The starting design was a nanobody of 116 residues, seated with all three of its binding loops (CDR1, CDR2 and CDR3) against a largely helical patch of its target, a Zn-dependent hydroxyacylglutathione hydrolase from Bacillaceae. Every structure and binding effect described here was predicted by computer, and none was measured in a laboratory.

Target sequence: MVKTISAKEIAQKVINHEDLFILDARNTDDFDDWKIEGRNVKVHNAPYFDLLEGIDPIKDVLPKDQEIYVVCAKGGSSEFVAEQIEEAGYPDVYSIEGGMKAGVNI

Starting nanobody: EVKLVESGGGLVQPGGSLRLSCAASGSIRAFETIGWYRQTPGKQRDLVADITRRGITNYGDSVKGRFTISRDNTKNTVYLQMNSLKPEDTAVYYCYGKLFDGRPYWGQGTQVTVSS

Residues were numbered sequentially along each chain, without an antibody numbering scheme. The target offered a hydrophobic surface made of Tyr48, Phe49, Leu52 and Phe80, bordered by glutamates. In the nanobody's CDR1, Ser27, Arg29 and Ala30 gathered around target Phe80. Arg29 also formed salt bridges to target Glu83 and Glu87, and Ala30 made a backbone hydrogen bond to target Tyr48. From CDR2, Arg53 lay against target Glu79 and Phe80 and paired with Glu83.

In CDR3, Leu99 covered target Tyr48, Phe49 and Leu52, Phe100 nestled against Tyr48, Gly76 and Ser77, and Asp101 and Arg103 leaned on Phe49. In the framework, Val2 touched target Leu52 and Ser25 hydrogen-bonded to target Glu53. This design was the first reference, meaning the best so far, from which each candidate was made and against which it was judged.

## Candidate 1

The first candidate changed the nanobody's Phe31 to Leu, Phe100 to Tyr and Arg103 to Gln, and it came out behind in the prediction. Phe31 had only grazed target Tyr48, while Phe100 and Arg103 had rested on target Tyr48 and Phe49, respectively. No reliable pose emerged, so the loss could not be traced to any one swap.

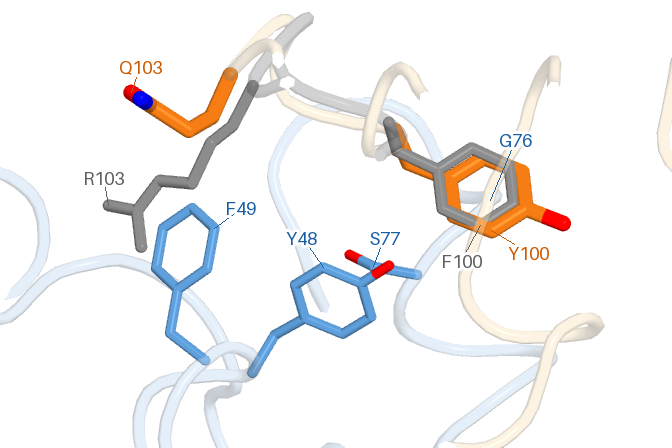
Phe100 to Tyr and Arg103 to Gln, with old side chains in gray, new ones in orange, and target Tyr48, Phe49, Gly76 and Ser77 in blue. Throughout, dashed lines are the polar contacts of just the one model drawn; the text goes by what most predictions agree on, which may be fewer bonds.

## Candidate 2

For Gly26 to Arg, Arg29 to Lys and Phe100 to Leu, the predicted effect was negative. Lysine kept the charge at 29 but lacked arginine's broad hydrogen-bonding tip, and leucine removed the ring beside target Tyr48. Either might have mattered, as might the added bulk at 26, but the modelled complex was too uncertain to tell.

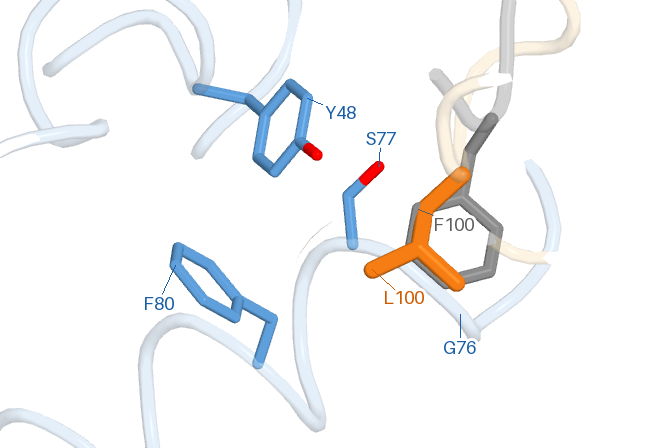
Phe100 to Leu beside target Tyr48, Gly76, Ser77 and Phe80.

## Candidate 3

Pairing Arg53 to Phe with Phe100 to Tyr put the design behind in the prediction. Phenylalanine could not supply the salt bridge that Arg53 had made to target Glu83, and tyrosine added a hydroxyl to a ring already in the interface. Without a dependable pose, neither could be singled out.

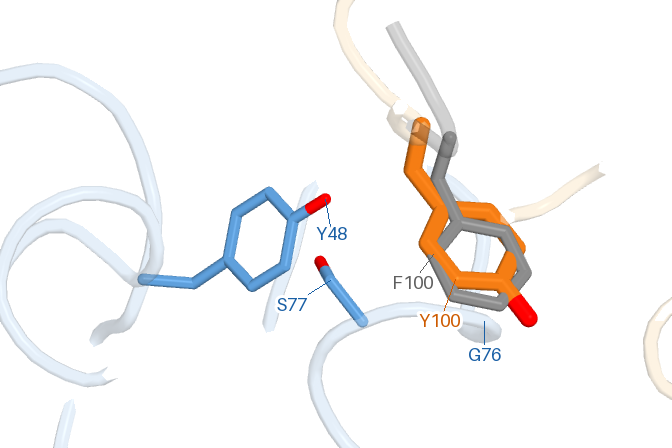
Phe100 to Tyr near target Tyr48, Gly76 and Ser77.

## Candidate 4

Arg29 to Gln and Tyr105 to Ile together had a negative predicted effect. Tyr105 had scarcely reached target Leu52, whereas Arg29 had paired with target Glu83 and Glu87. Losing that positive charge was a plausible cause, although the candidate could not be placed with confidence.

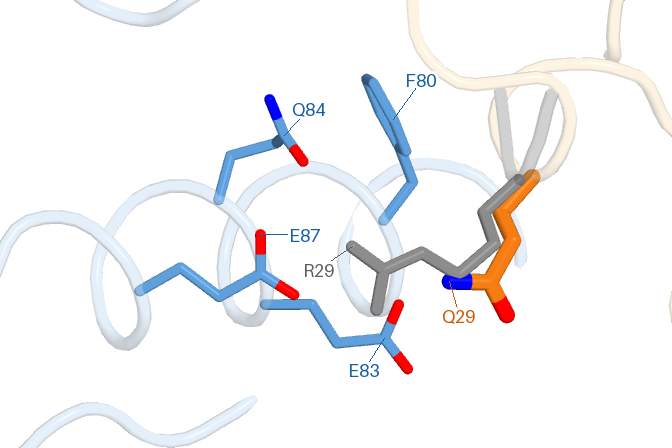
Arg29 to Gln with target Phe80, Glu83, Gln84 and Glu87.

## Candidate 5

With Phe100 to Tyr and Asp101 to Gly, the prediction was about level, and the starting design remained the reference. Tyrosine met target Tyr48, Gly76 and Ser77 just as phenylalanine had. Gly101 only brushed target Phe49, and the nanobody's Arg103 lost its contact with that ring. Position 100 thus seemed able to accommodate either aromatic side chain.

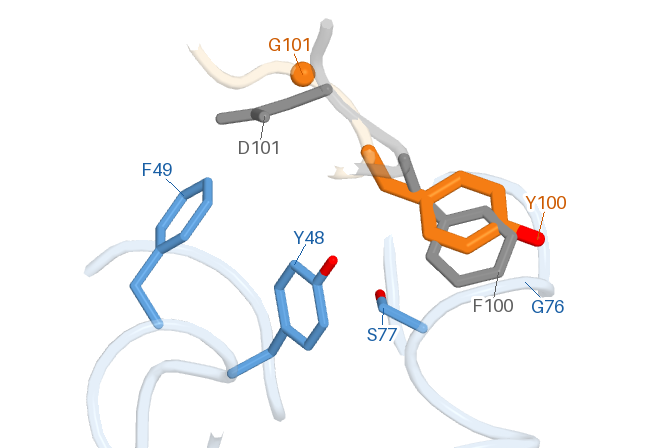
Phe100 to Tyr and Asp101 to Gly alongside target Tyr48, Phe49, Gly76 and Ser77.

## Candidate 6

This candidate combined Ser27 to Phe, Arg53 to Lys and Phe100 to Leu, and it fell far behind in the prediction. A large ring replaced a small side chain beside target Phe80, while the residues facing target Glu83 and Tyr48 also changed. No trustworthy pose resulted, though both candidates with leucine at 100 had now lost ground.

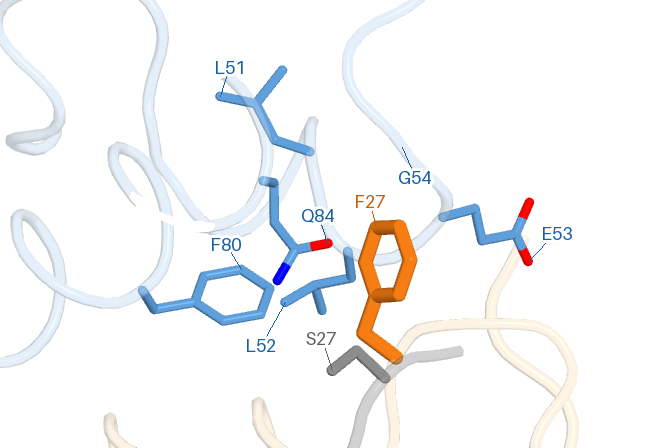
Ser27 to Phe among target Leu52, Glu53, Phe80 and Gln84.

## Candidate 7

Gly26 to Val with Arg53 to Phe came out ahead in the prediction. Where glycine had hardly touched the target, valine packed against its Leu52. The nanobody's Phe53 kept contact with target Glu79 and Phe80 while giving up the salt bridge to Glu83.

Elsewhere, a backbone hydrogen bond from nanobody Glu1 replaced Ser25's bond to target Glu53, Val2 left target Leu52, and Arg29 lost its bridge to target Glu87. Added hydrophobic packing may have outweighed these losses, though neither swap was tested alone. Both were carried into the new reference.

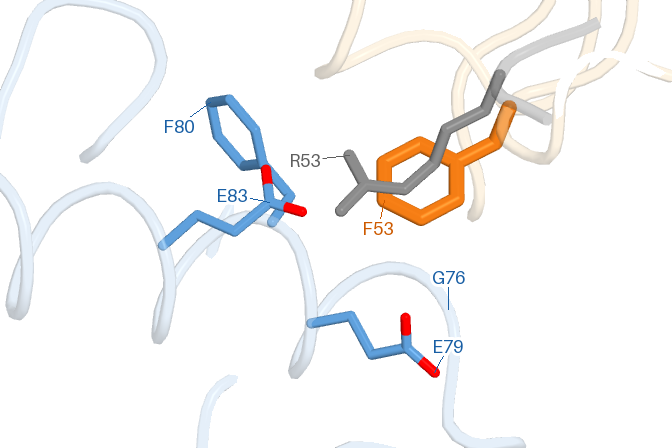
Arg53 to Phe next to target Gly76, Glu79, Phe80 and Glu83.

## Candidate 8

The predicted effect of Ala30 to Ile, Leu99 to Val and Arg103 to Lys was strongly negative. Ala30 had sat against target Phe80 with a backbone hydrogen bond to Tyr48, so a branched side chain may have crowded that spot. The other swaps shortened residues that had touched target Phe49. These remained guesses, since the pose was unresolved.

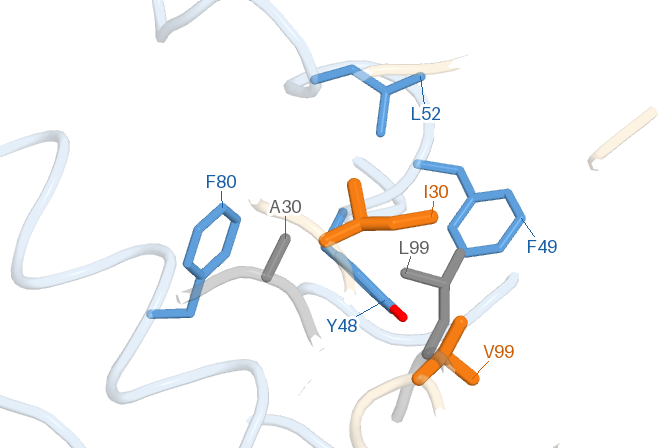
Ala30 to Ile and Leu99 to Val with target Tyr48, Phe49, Leu52 and Phe80.

## Candidate 9

Ser27 to Leu, Ile56 to Ser and Phe100 to Tyr moved the design far ahead in the prediction. In the reference, Ser27 had only skimmed the surface. Leucine packed against target Leu52, Glu53, Phe80 and Gln84, and its backbone hydrogen-bonded to that of Leu52. The nanobody's Ala30, Phe53 and Asp101 gained contact with target Leu52, Glu83 and Phe49, respectively, while its Glu1 lost the hydrogen bond.

Position 56 had no steady target contact before or after, and position 100 kept the same contacts. Leucine filling a hydrophobic gap was therefore the likeliest explanation, though it was not isolated. All three swaps entered the reference, which now held the same Phe53 and Tyr100 that had fared poorly in candidate 3.

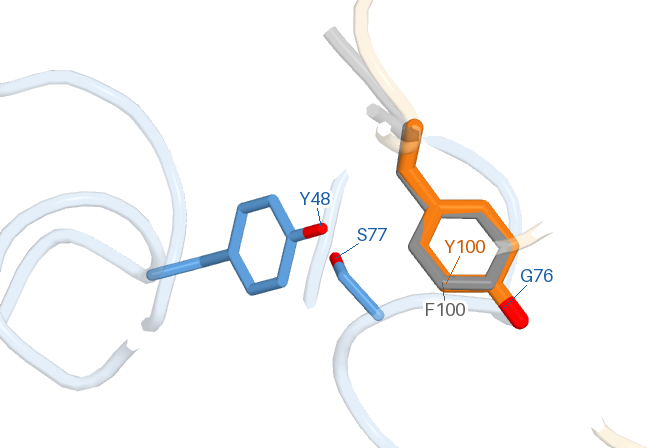
Phe100 to Tyr against target Tyr48, Gly76 and Ser77.

## Candidate 10

Val26 to Gly, Leu27 to Ser and Tyr100 to Phe restored three starting residues, with a large negative predicted effect. Gly26 barely reached target Leu52 and Glu53, and Ser27 kept only the contact with target Phe80. Position 100 lost its backbone hydrogen bond to target Tyr48, and Ala30 and Phe53 each shed some packing, although Val2 returned to target Leu52. This supported the idea that hydrophobic side chains at 26 and 27 helped seat CDR1.

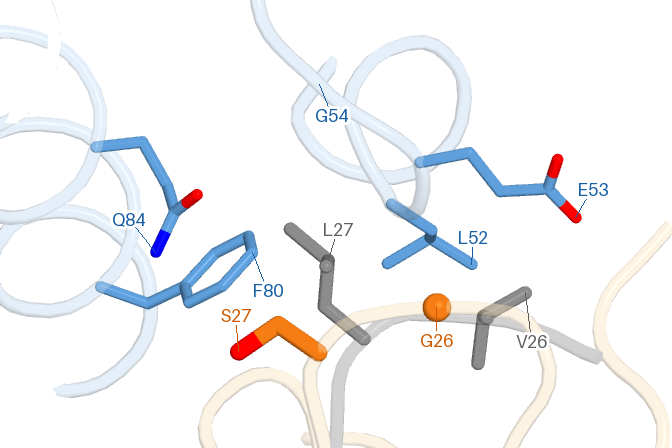
Leu27 to Ser and Val26 to Gly beside target Leu52, Glu53, Phe80 and Gln84.

## Candidate 11

When Tyr100 to Phe was paired with Pro104 to Gln, the predicted effect was positive, and both swaps joined the reference. Phe100 kept the packing and the backbone hydrogen bond to target Tyr48, and neither residue at 104 steadily touched the target. Phe53 and Asp101 lost contact with target Glu83 and Phe49, respectively, so the contacts did not explain the gain. The result did suggest that the previous candidate had suffered mainly from its CDR1 swaps.

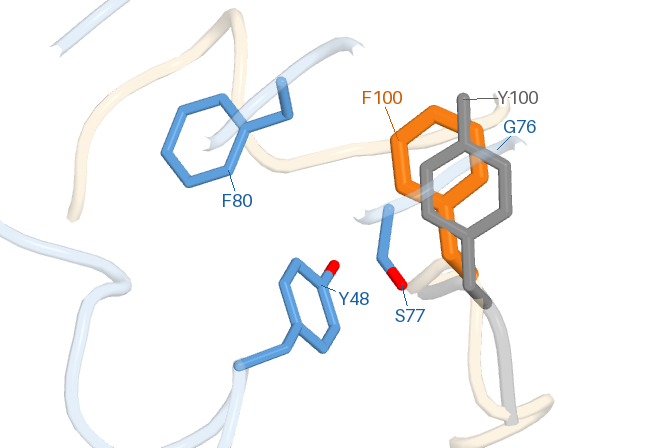
Tyr100 to Phe near target Tyr48, Gly76, Ser77 and Phe80.

## Candidate 12

Arg29 to Leu and Tyr105 to Met left this candidate far behind in the prediction. Leucine still lay on target Phe80 but could not form the salt bridge to Glu83. Position 105 lost a marginal contact with target Phe49, Leu99 also came off that ring, and Arg54 picked up target Met1. As in candidate 4, the charge at 29 looked important, but both candidates also replaced Tyr105.

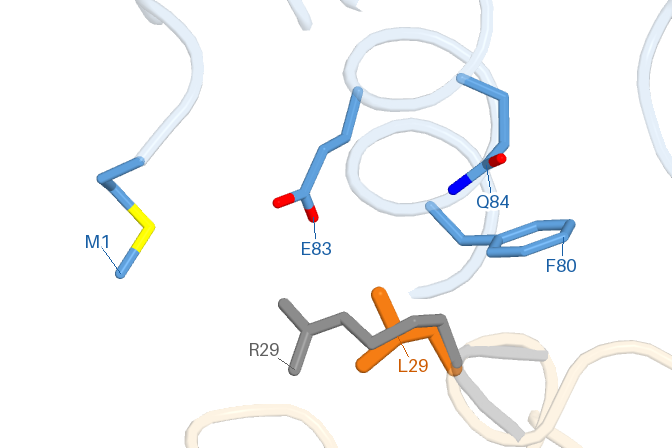
Arg29 to Leu with target Met1, Phe80, Glu83 and Gln84.

## Candidate 13

Changing Arg54 to Gln and Phe100 to Lys had a strongly negative predicted effect. Glutamine gave up Arg54's salt bridge to target Glu79. Lysine retained the contacts at 100 and even reached target Phe80, but it put a charge in largely nonpolar surroundings, where shedding water was probably costly. Val26 and Ala30 also lost some packing, while Val2 and Asp101 gained some.

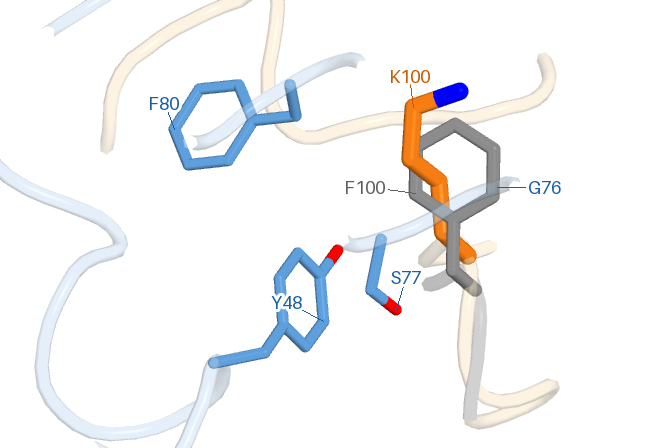
Phe100 to Lys among target Tyr48, Gly76, Ser77 and Phe80.

## Candidate 14

The candidate carrying Ala30 to Phe and Arg103 to Trp came out far behind in the prediction. Ala30 had been tucked against target Tyr48, Leu52 and Phe80, probably with little room for a ring, and Arg103 had rested on target Phe49. No convincing pose was found, so crowding at either site remained an inference.

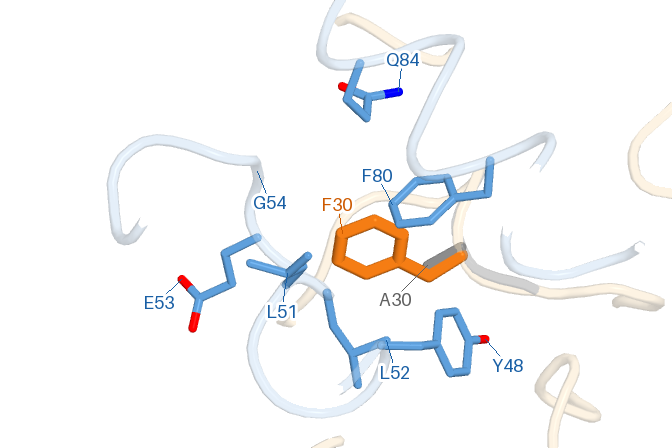
Ala30 to Phe, laid onto the reference's pose, with target Tyr48, Leu52, Phe80 and Gln84.

## Candidate 15

For Leu27 to Met with Ala30 to Leu, the predicted effect was sharply negative. Methionine put a more flexible chain where leucine had fitted against target Leu52 and Phe80, and position 30 grew again. The new contacts could not be established. Every enlargement of Ala30 had accompanied a large loss, though always alongside other swaps.

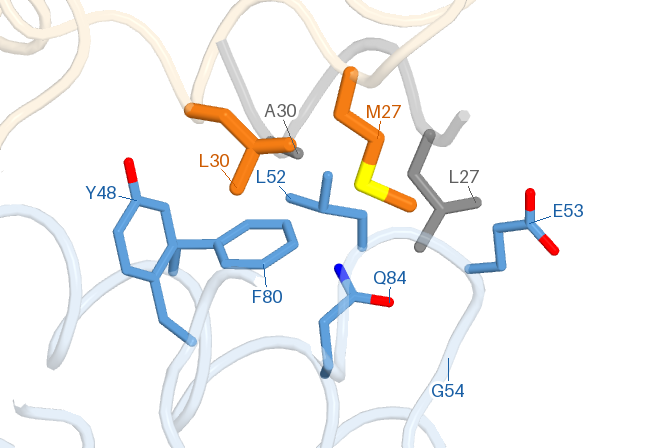
Leu27 to Met and Ala30 to Leu near target Tyr48, Leu52, Glu53, Phe80 and Gln84.

## Candidate 16

Val26 to Ala and Phe53 to Leu set the design far behind in the prediction. Ala26 kept target Leu52 but lost Glu53, and the nanobody's Leu53 kept target Glu79 but lost Phe80. Leu27 also stopped packing against target Leu52, and Arg29 slipped off target Phe80. Although Arg29 regained target Glu87 and Arg54 reached target Met1, the smaller side chains appeared to loosen the hydrophobic centre of the interface.

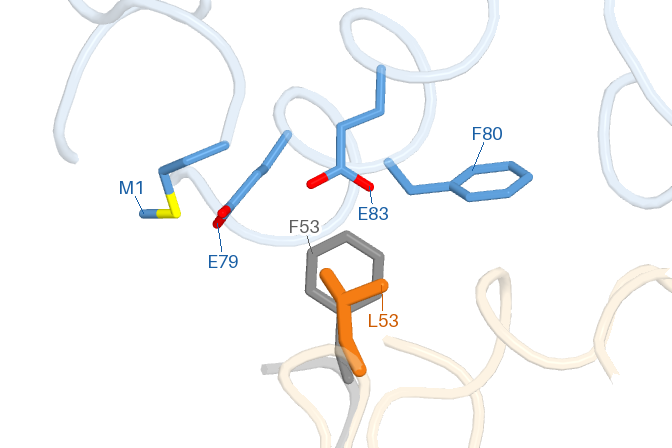
Phe53 to Leu beside target Met1, Glu79, Phe80 and Glu83.

## The best design and what the predictions favored

Candidate 11 was the best overall, far ahead of the start in the prediction and with a confidently modelled interface. It carried Gly26 to Val, Ser27 to Leu, Arg53 to Phe, Ile56 to Ser and Pro104 to Gln.

Final nanobody: EVKLVESGGGLVQPGGSLRLSCAASVLIRAFETIGWYRQTPGKQRDLVADITFRGSTNYGDSVKGRFTISRDNTKNTVYLQMNSLKPEDTAVYYCYGKLFDGRQYWGQGTQVTVSS

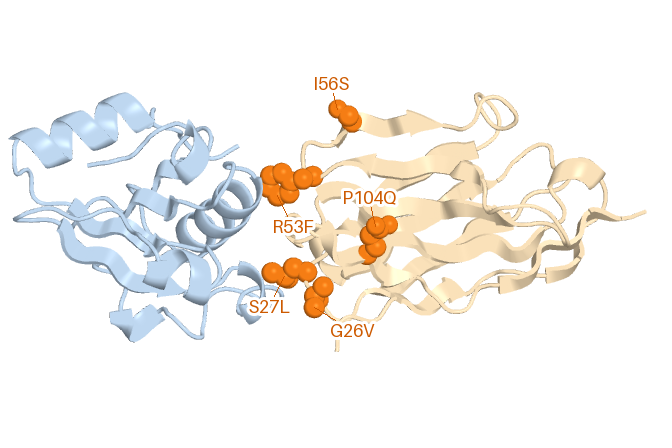
The whole final complex, with the target in pale blue, the nanobody in pale orange and the side chains that differ from the start as orange spheres.

The predictions favored a binder that covered the target's hydrophobic patch with well-fitted nonpolar side chains. In CDR1, that meant valine at 26 against target Leu52 and Glu53, leucine at 27 spanning Leu52 and Phe80, and a small alanine at 30 with a backbone hydrogen bond to Tyr48. Aromatic rings suited binder position 53, against target Glu79 and Phe80, and position 100, against target Tyr48, Gly76 and Ser77. The binder's Leu99 and Arg103 covered target Phe49, while its Ser56 and Gln104 had no evident role at the interface.

At the acidic rim, the predictions favored arginines at binder positions 29 and 54, paired with target Glu83 and Glu79. Because the swaps always came in groups, the cautions were patterns and not isolated effects. The designs predicted to bind best avoided enlarging Ala30, shrinking the side chains at 26, 27 or 53, neutralizing Arg29 or Arg54, and replacing the ring at 100 with leucine or lysine.